The binder in this study covers a largely greasy surface on an ESAT-6-like protein from Mycobacteroides. Two target helices supply leucines, a valine and a phenylalanine, the loop between them carries a tryptophan, and charged side chains line one edge.

Target sequence: MEQDLGAIVKAESDINGRHDELSTLTTRLQNECESVPHSVWQGGARQSFDQAVARLHDEMRKTNQSLAQIAEVMQGNRKHVEEEIANQQQSIGGIAN

Starting binder, an 87-residue miniprotein: SKYAKKIKKLHKAGDYDKLKDAVEEILDKEFDKIFKGDDSDKSKKKQEKQKNFFLDLLMDFARQSDDPKDVVKLLRIFLIMAEIAAV

This is the structural model for those sequences.
Amino acid sequence: MEQDLGAIVKAESDINGRHDELSTLTTRLQNECESVPHSVWQGGARQSFDQAVARLHDEMRKTNQSLAQIAEVMQGNRKHVEEEIANQQQSIGGIAN
Amino acid sequence: SKYAKKIKKLHKAGDYDKLKDAVEEILDKEFDKIFKGDDSDKSKKKQEKQKNFFLDLLMDFARQSDDPKDVVKLLRIFLIMAEIAAV
Repeated sequence: MEQDLGAIVKAESDINGRHDELSTLTTRLQNECESVPHSVWQGGARQSFDQAVARLHDEMRKTNQSLAQIAEVMQGNRKHVEEEIANQQQSIGGIAN
Repeated sequence: SKYAKKIKKLHKAGDYDKLKDAVEEILDKEFDKIFKGDDSDKSKKKQEKQKNFFLDLLMDFARQSDDPKDVVKLLRIFLIMAEIAAV
């Protein structure tokens, strides 16, 4: 085996796990923020909160997009390595003569 | 959770000094769980800055709000934001 398929699979699983976790947290944040808007909260602290939420939403969106793209690349890499291993096994183990 | 009941009681009583102490303790405990053994000086400094930011905002809200349930909801929002930062 020329490639560490286990490390590739682990990395892919970690990326997919982070993507799922961030997507879940994004939904929870949206739901909780909608449930609070009836409070009367004004001033600099409210502005600071609004800015922090807006920045976090932007970063979540960018990170989720990046994680999805990385996951697609990792899946392709894993499939390529699996094909290479299968080709090597066929060259060695499949030869009857 | 148990902290929700404690926060509501202290807010309803108007005991903002004790409320601040209780929220600070909750943030410390929950941040330790969220940031799981990341002991680096840089990470600890970021965690402390974020905890202080959340504490200041929560107390400013709590002094303006007459609904203890909304104080608990805002604390939950802050903990979700910390979880996102930990991903």

Every structure and binding effect here is computed, and none is measured. Each mutant is compared with the parent, the best design so far. Mutated positions always belong to the binder, and the residues they touch to the target. Binder positions 53 to 64 lie in its third helix, and 70 to 84 in its fourth.

What comes of changing phenylalanine 61 to tyrosine, isoleucine 80 to tyrosine and glutamate 83 to glutamine? Phe61 touches Trp41, Ile80 meets Arg28, Leu29 and Glu32, and Glu83 pairs with Arg28.

Prediction: The mutant is expected to be a weaker binder. Tyr80 misses Leu29 and neutral Gln83 loses the salt bridge, either of which could contribute.

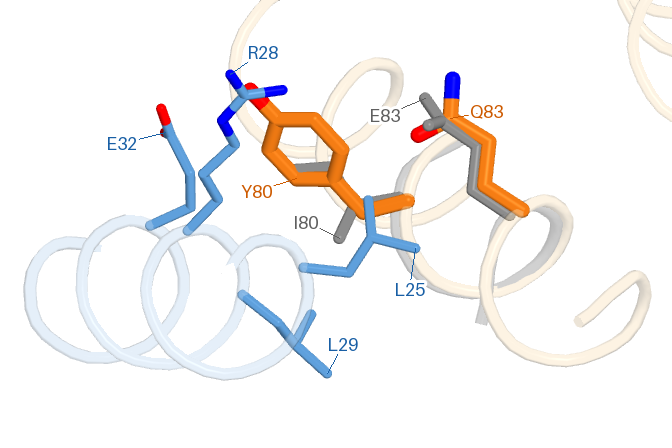
Isoleucine 80 to tyrosine and glutamate 83 to glutamine near target Arg28 and Leu29, with old side chains gray, new ones orange and target residues blue. These views use one predicted model apiece and draw its polar contacts as dashes; the discussion ignores those that don't recur across predictions.

How about phenylalanine 53 to tryptophan, lysine 73 to tyrosine and leucine 74 to isoleucine? Phe53 rests on Ser48 and Ala52, Lys73 hydrogen-bonds to Ser35's backbone, and Leu74 touches Trp41 and Phe49.

Prediction: These mutations are expected to reduce affinity sharply. Tyr73 gains hydrogen bonds to Glu32, but Trp53 loses Ser48 and Ile74 loses Phe49, suggesting poorer packing.

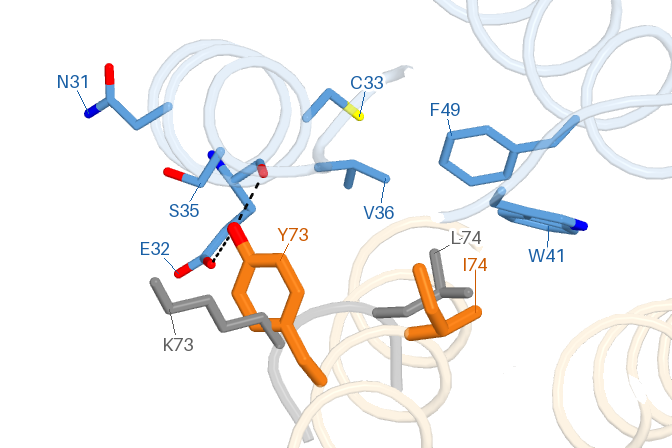
Lysine 73 to tyrosine and leucine 74 to isoleucine beside target Glu32, Trp41 and Phe49.

What if leucine 74 to isoleucine comes with arginine 76 to asparagine and isoleucine 77 to glutamate? Arg76 forms a salt bridge with Glu32, while Ile77 contacts Glu32, Cys33, Val36 and Phe49.

Prediction: The combination is computed to be highly unfavorable. The bridge disappears, and neither 74 nor 77 reaches Phe49. Glu77 probably also pays for bringing charge into a greasy site.

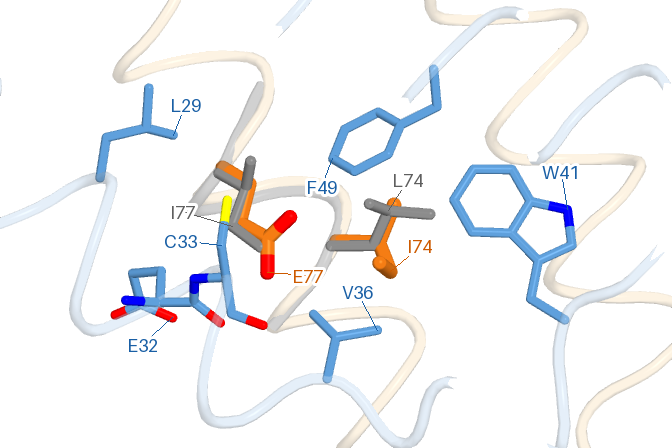
Isoleucine 77 to glutamate and leucine 74 to isoleucine near target Cys33 and Phe49.

What about glutamine 64 to valine, isoleucine 77 to methionine and methionine 81 to isoleucine? Gln64 hydrogen-bonds to Gln42's backbone, Ile77 touches Phe49, and Met81 reaches Ala52, Val53 and Leu56.

Prediction: This set is predicted to destabilize the complex severely, leaving no reliable binding geometry. Valine cannot make that side-chain hydrogen bond, and the other swaps may fit poorly despite staying hydrophobic.

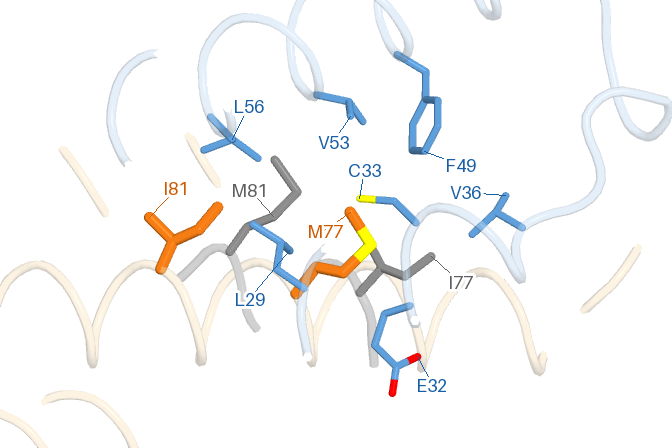
Isoleucine 77 to methionine and methionine 81 to isoleucine near target Phe49 and Leu56.

Next, what of methionine 81 to phenylalanine, isoleucine 84 to histidine and valine 87 to asparagine? Met81 and Ile84 share Leu56, Ile84 also meets Leu25, Leu29 and Met60, and terminal Val87 touches Glu21.

Prediction: A much weaker binder is expected, with its placement uncertain. Rigid rings may suit this leucine-rich patch poorly.

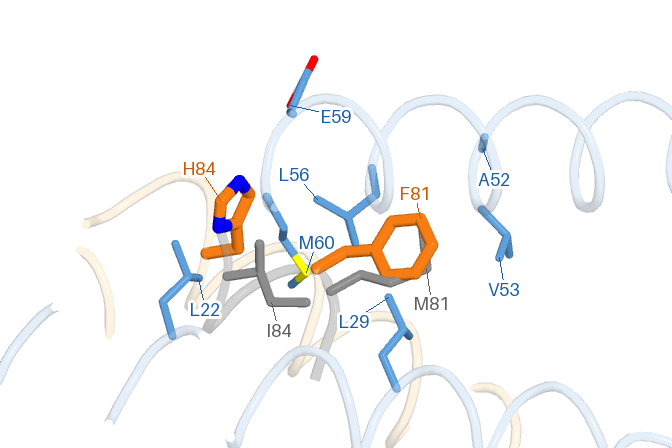
Isoleucine 84 to histidine and methionine 81 to phenylalanine near target Leu29, Leu56 and Met60.

How do glutamine 64 to lysine, arginine 76 to alanine and isoleucine 77 to tryptophan fare? The originals contact Gln42, Glu32 and Cys33, respectively.

Prediction: They are expected to reduce affinity greatly, and no dependable arrangement emerges. Alanine cannot form a salt bridge, and tryptophan may crowd the site.

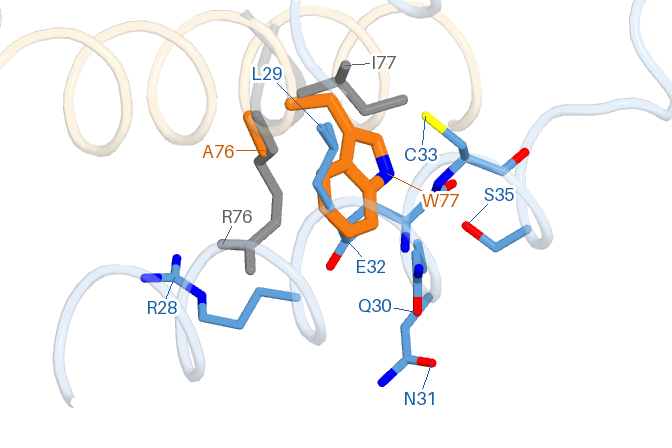
Isoleucine 77 to tryptophan and arginine 76 to alanine, overlaid on the parent's pose near target Glu32 and Cys33.

What follows from phenylalanine 53 to leucine, glutamine 64 to glutamate and isoleucine 84 to histidine? Phe53 touches Ala52, Gln64 the tryptophan loop, and Ile84 the leucine patch.

Prediction: The result is computed to be very unfavorable, with no trustworthy docking. Glutamate lacks glutamine's hydrogen-bond donor, and histidine again puts polarity among leucines.

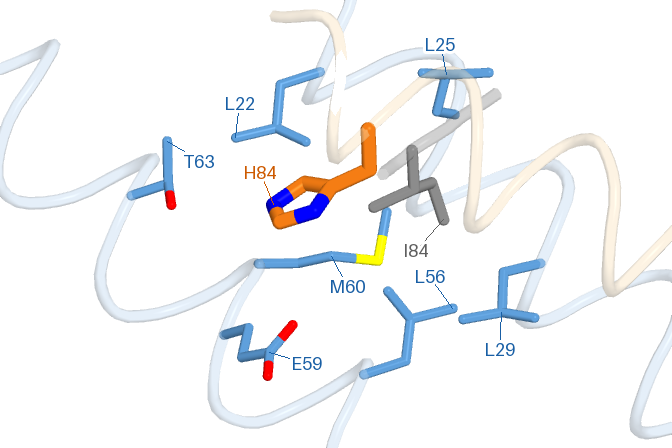
Isoleucine 84 to histidine near target Leu25, Leu29 and Leu56.

Suppose we change aspartate 60 to lysine, glutamine 64 to histidine and isoleucine 80 to tryptophan? Asp60 hydrogen-bonds to Trp41, Gln64 lies against it, and Ile80 touches Leu29.

Prediction: The mutations are predicted to destabilize the complex greatly, and its geometry is unresolved. Lysine cannot replace aspartate as a hydrogen-bond acceptor, which is one plausible cause.

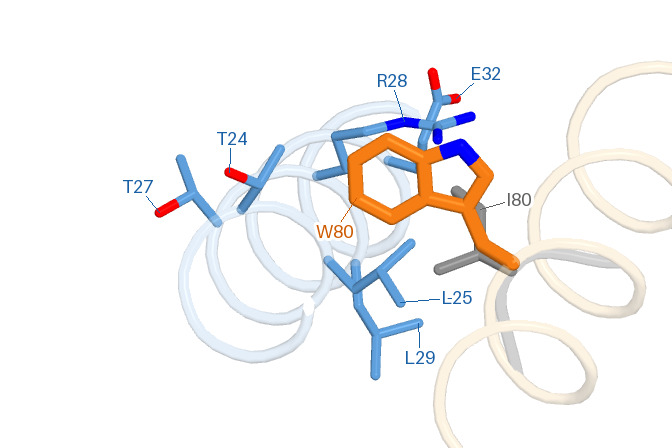
Isoleucine 80 to tryptophan, overlaid on the parent's pose near target Arg28 and Leu29.

Where do leucine 57 to glutamine, phenylalanine 61 to methionine and isoleucine 84 to phenylalanine lead? Leu57 spans Trp41, Ala45 and Phe49, Phe61 touches Trp41, and Ile84 sits among leucines.

Prediction: This is expected to be a far weaker binder. Gln57 loses Phe49, while Phe84 trades Leu25 and Leu29 for Leu22 and Glu59, perhaps because its ring fits the original site badly.

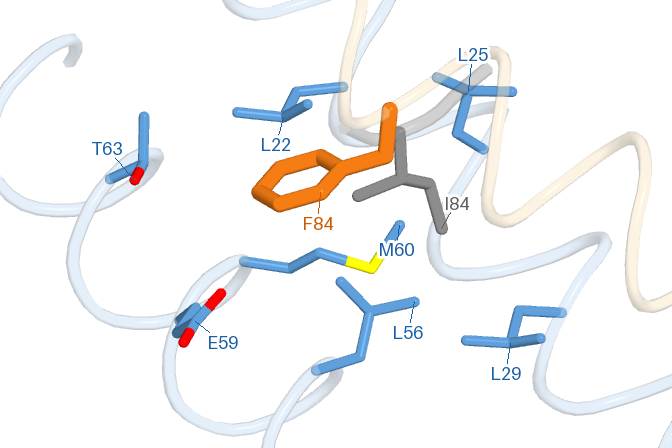
Isoleucine 84 to phenylalanine among target Leu22, Leu25, Leu29 and Glu59.

What happens with aspartate 60 to glutamate, lysine 73 to arginine and glutamate 83 to aspartate? The originals make polar contacts with Trp41, Ser35 and Arg28, respectively.

Prediction: The changes are computed to be strongly unfavorable, and the binder's position is unclear. Every charge is preserved, so side-chain length and shape probably matter.

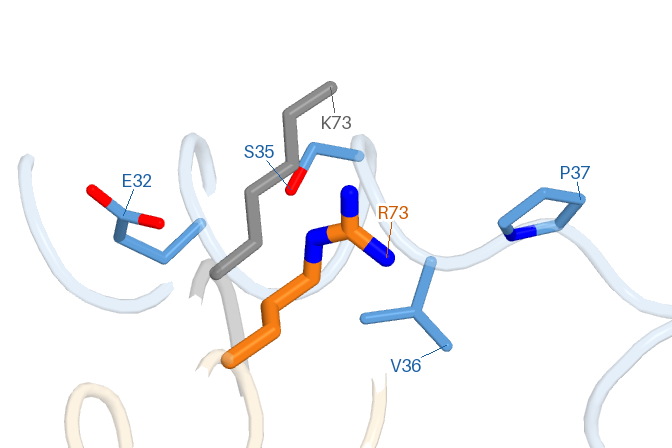
Lysine 73 to arginine beside target Ser35 and Val36.

And phenylalanine 61 to alanine, isoleucine 84 to leucine and valine 87 to leucine? Phe61 contacts Trp41, Ile84 the leucine patch, and Val87 only Glu21.

Prediction: Together they are expected to enhance affinity, and this mutant becomes the parent. Ala61 still touches Trp41, Leu84 keeps all its partners, and Leu87 adds Leu22. Better hydrophobic packing may outweigh the loss of binder Glu83's salt bridge.

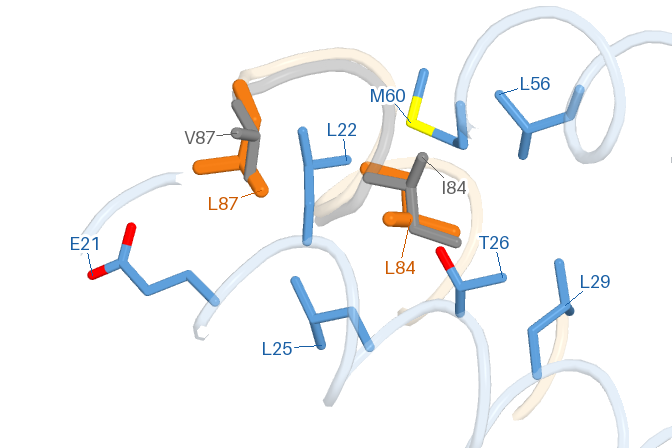
Isoleucine 84 to leucine and valine 87 to leucine near target Leu22, Leu25 and Leu56.

What about phenylalanine 53 to serine, isoleucine 77 to lysine and phenylalanine 78 to leucine? Phe53 covers Ser48 and Ala52, and the other two share Phe49.

Prediction: The trio is predicted to destabilize the complex substantially, with no credible placement. Removing two rings and adding a charge likely undermines the hydrophobic contact.

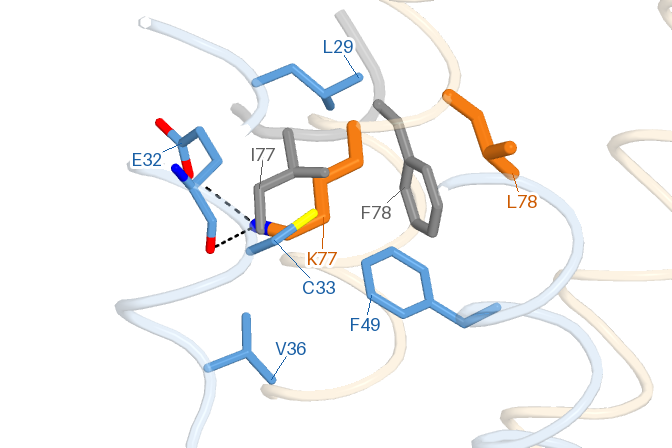
Isoleucine 77 to lysine and phenylalanine 78 to leucine near target Cys33 and Phe49.

How do aspartate 70 to glutamate, arginine 76 to asparagine and isoleucine 80 to leucine compare? In this parent, Asp70 touches Val40, Arg76 only grazes Glu32, and Ile80 meets Arg28 and Leu29.

Prediction: Affinity is expected to be essentially unchanged, so the parent stays. Glu70 keeps Val40, Leu80 adds Leu25, and Asn76 makes no lasting contact. The arginine probably had little left to contribute.

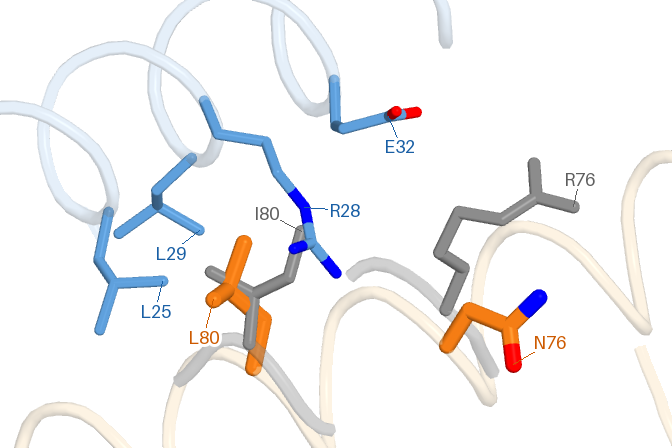
Isoleucine 80 to leucine and arginine 76 to asparagine near target Leu25, Leu29 and Glu32.

What if we change phenylalanine 53 to methionine, alanine 61 to phenylalanine and isoleucine 77 to valine? Their current partners include Ala52, Trp41 and Phe49, respectively.

Prediction: The mutant is expected to reduce affinity. Phe61 adds Val36 and Val40, and Val77 keeps its partners, but Met53 disengages and binder Lys73 loses its hydrogen bond. Those losses may outweigh the gains.

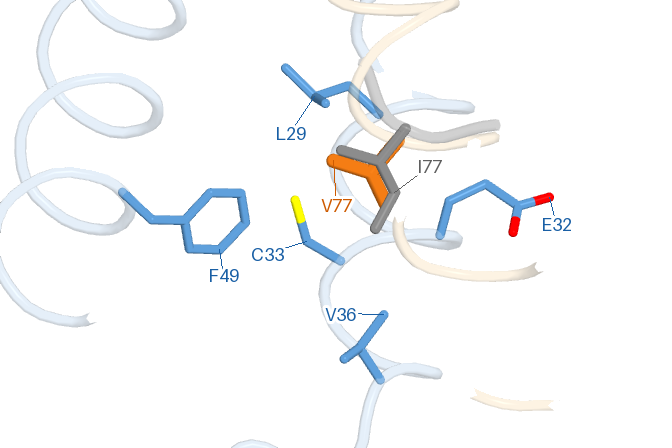
Isoleucine 77 to valine near target Cys33 and Phe49.

What results from serine 1 to aspartate, aspartate 70 to isoleucine and leucine 74 to methionine? Ser1 has no steady partner, Asp70 touches Val40, and Leu74 meets Val36, Trp41 and Phe49.

Prediction: This set is predicted to stabilize the complex and is carried forward as the parent. Ile70 rests on Val36, Met74 keeps all three partners, and binder Ser65 gains a hydrogen bond to Val40's backbone. A greasier surface may suit this loop, though Asp1's contacts explain nothing.

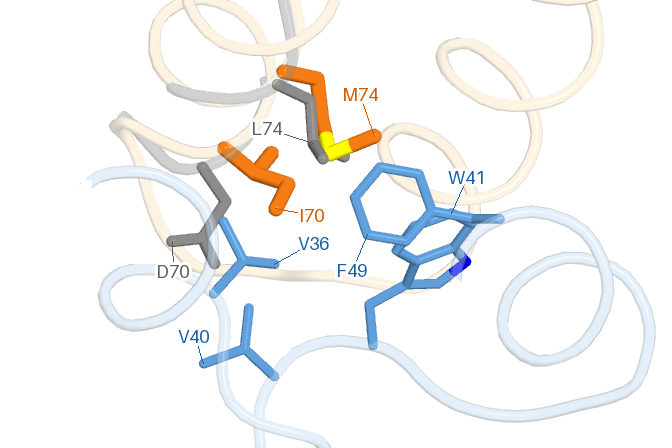
Leucine 74 to methionine and aspartate 70 to isoleucine near target Val36, Val40 and Trp41.

How about aspartate 60 to asparagine, isoleucine 77 to glutamine and glutamate 83 to methionine? Asp60 bonds to Trp41, Ile77 touches Cys33 and Phe49, and Glu83 lies against Leu25.

Prediction: A far weaker binder is expected, without a convincing pose. Asparagine may be a poorer acceptor, and glutamine is probably too polar beside Phe49.

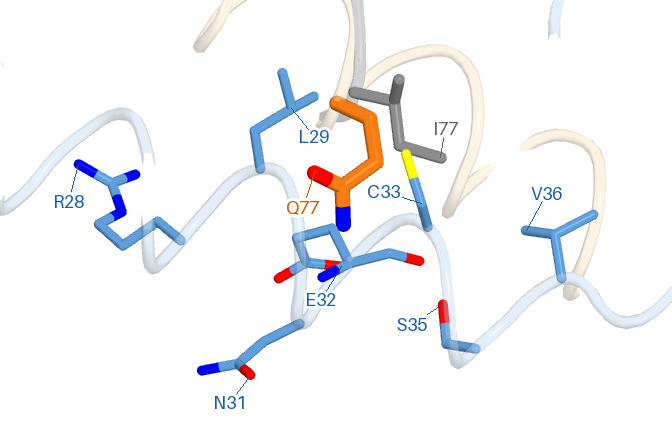
Isoleucine 77 to glutamine, overlaid on the parent's pose near target Cys33 and Val36.

What of aspartate 60 to serine, isoleucine 70 to asparagine and glutamate 83 to aspartate? The originals touch Trp41, Val36 and Leu25, respectively.

Prediction: The combination is computed to be very unfavorable, and the docking is uncertain. Serine may fall short of Trp41, while asparagine offers Val36 little hydrophobic surface.

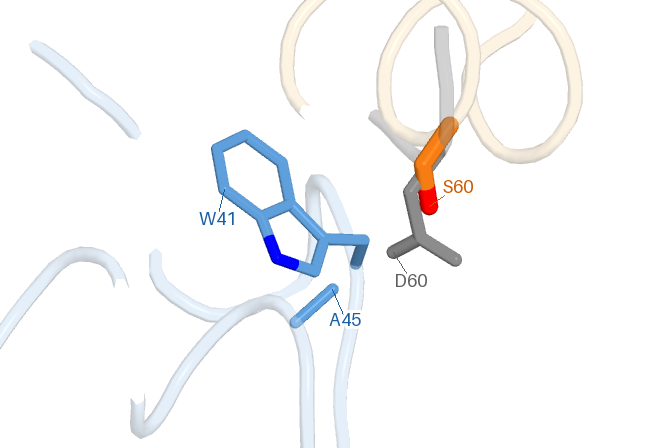
Aspartate 60 to serine beside target Trp41 and Ala45.

The best design overall carries Asp1, Ala61, Ile70, Met74, Leu84 and Leu87. It has a confidently modelled interface and is expected to be a much stronger binder than the start.

Final sequence: DKYAKKIKKLHKAGDYDKLKDAVEEILDKEFDKIFKGDDSDKSKKKQEKQKNFFLDLLMDAARQSDDPKIVVKMLRIFLIMAELAAL

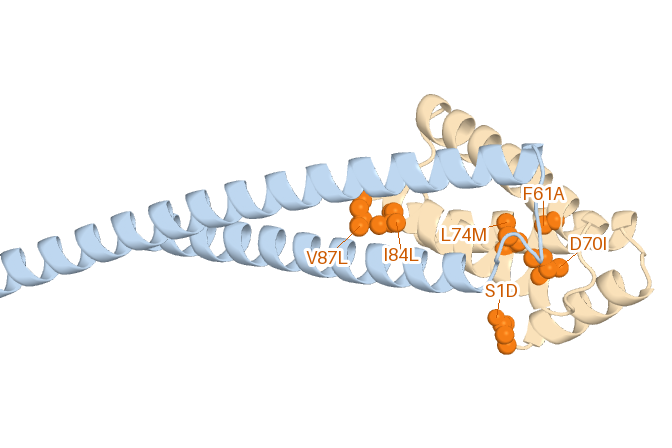
The final complex, with the target pale blue, the binder pale orange and side chains that differ from the start as orange spheres.

What does this target want? Since mutations come in threes, single-position lessons are inferences. The predictions favor a continuous hydrophobic face, with binder Leu57, Met74, Ile77 and Phe78 around target Phe49, and binder Phe53 on target Ala52. Binder Met81, Leu84 and Leu87 cover the target's leucines, with isoleucine or leucine at 80, and binder Ile70 meets target Val36.

The predictions also favor keeping binder Asp60, Gln64 and Lys73, whose hydrogen bonds hold target Trp41, Gln42 and Ser35. Alanine suffices at binder position 61, and the starting salt bridges appear dispensable. They argue against charged, polar or bulky residues at 77, rings at 80 or 84, and swaps that give up contact with target Phe49.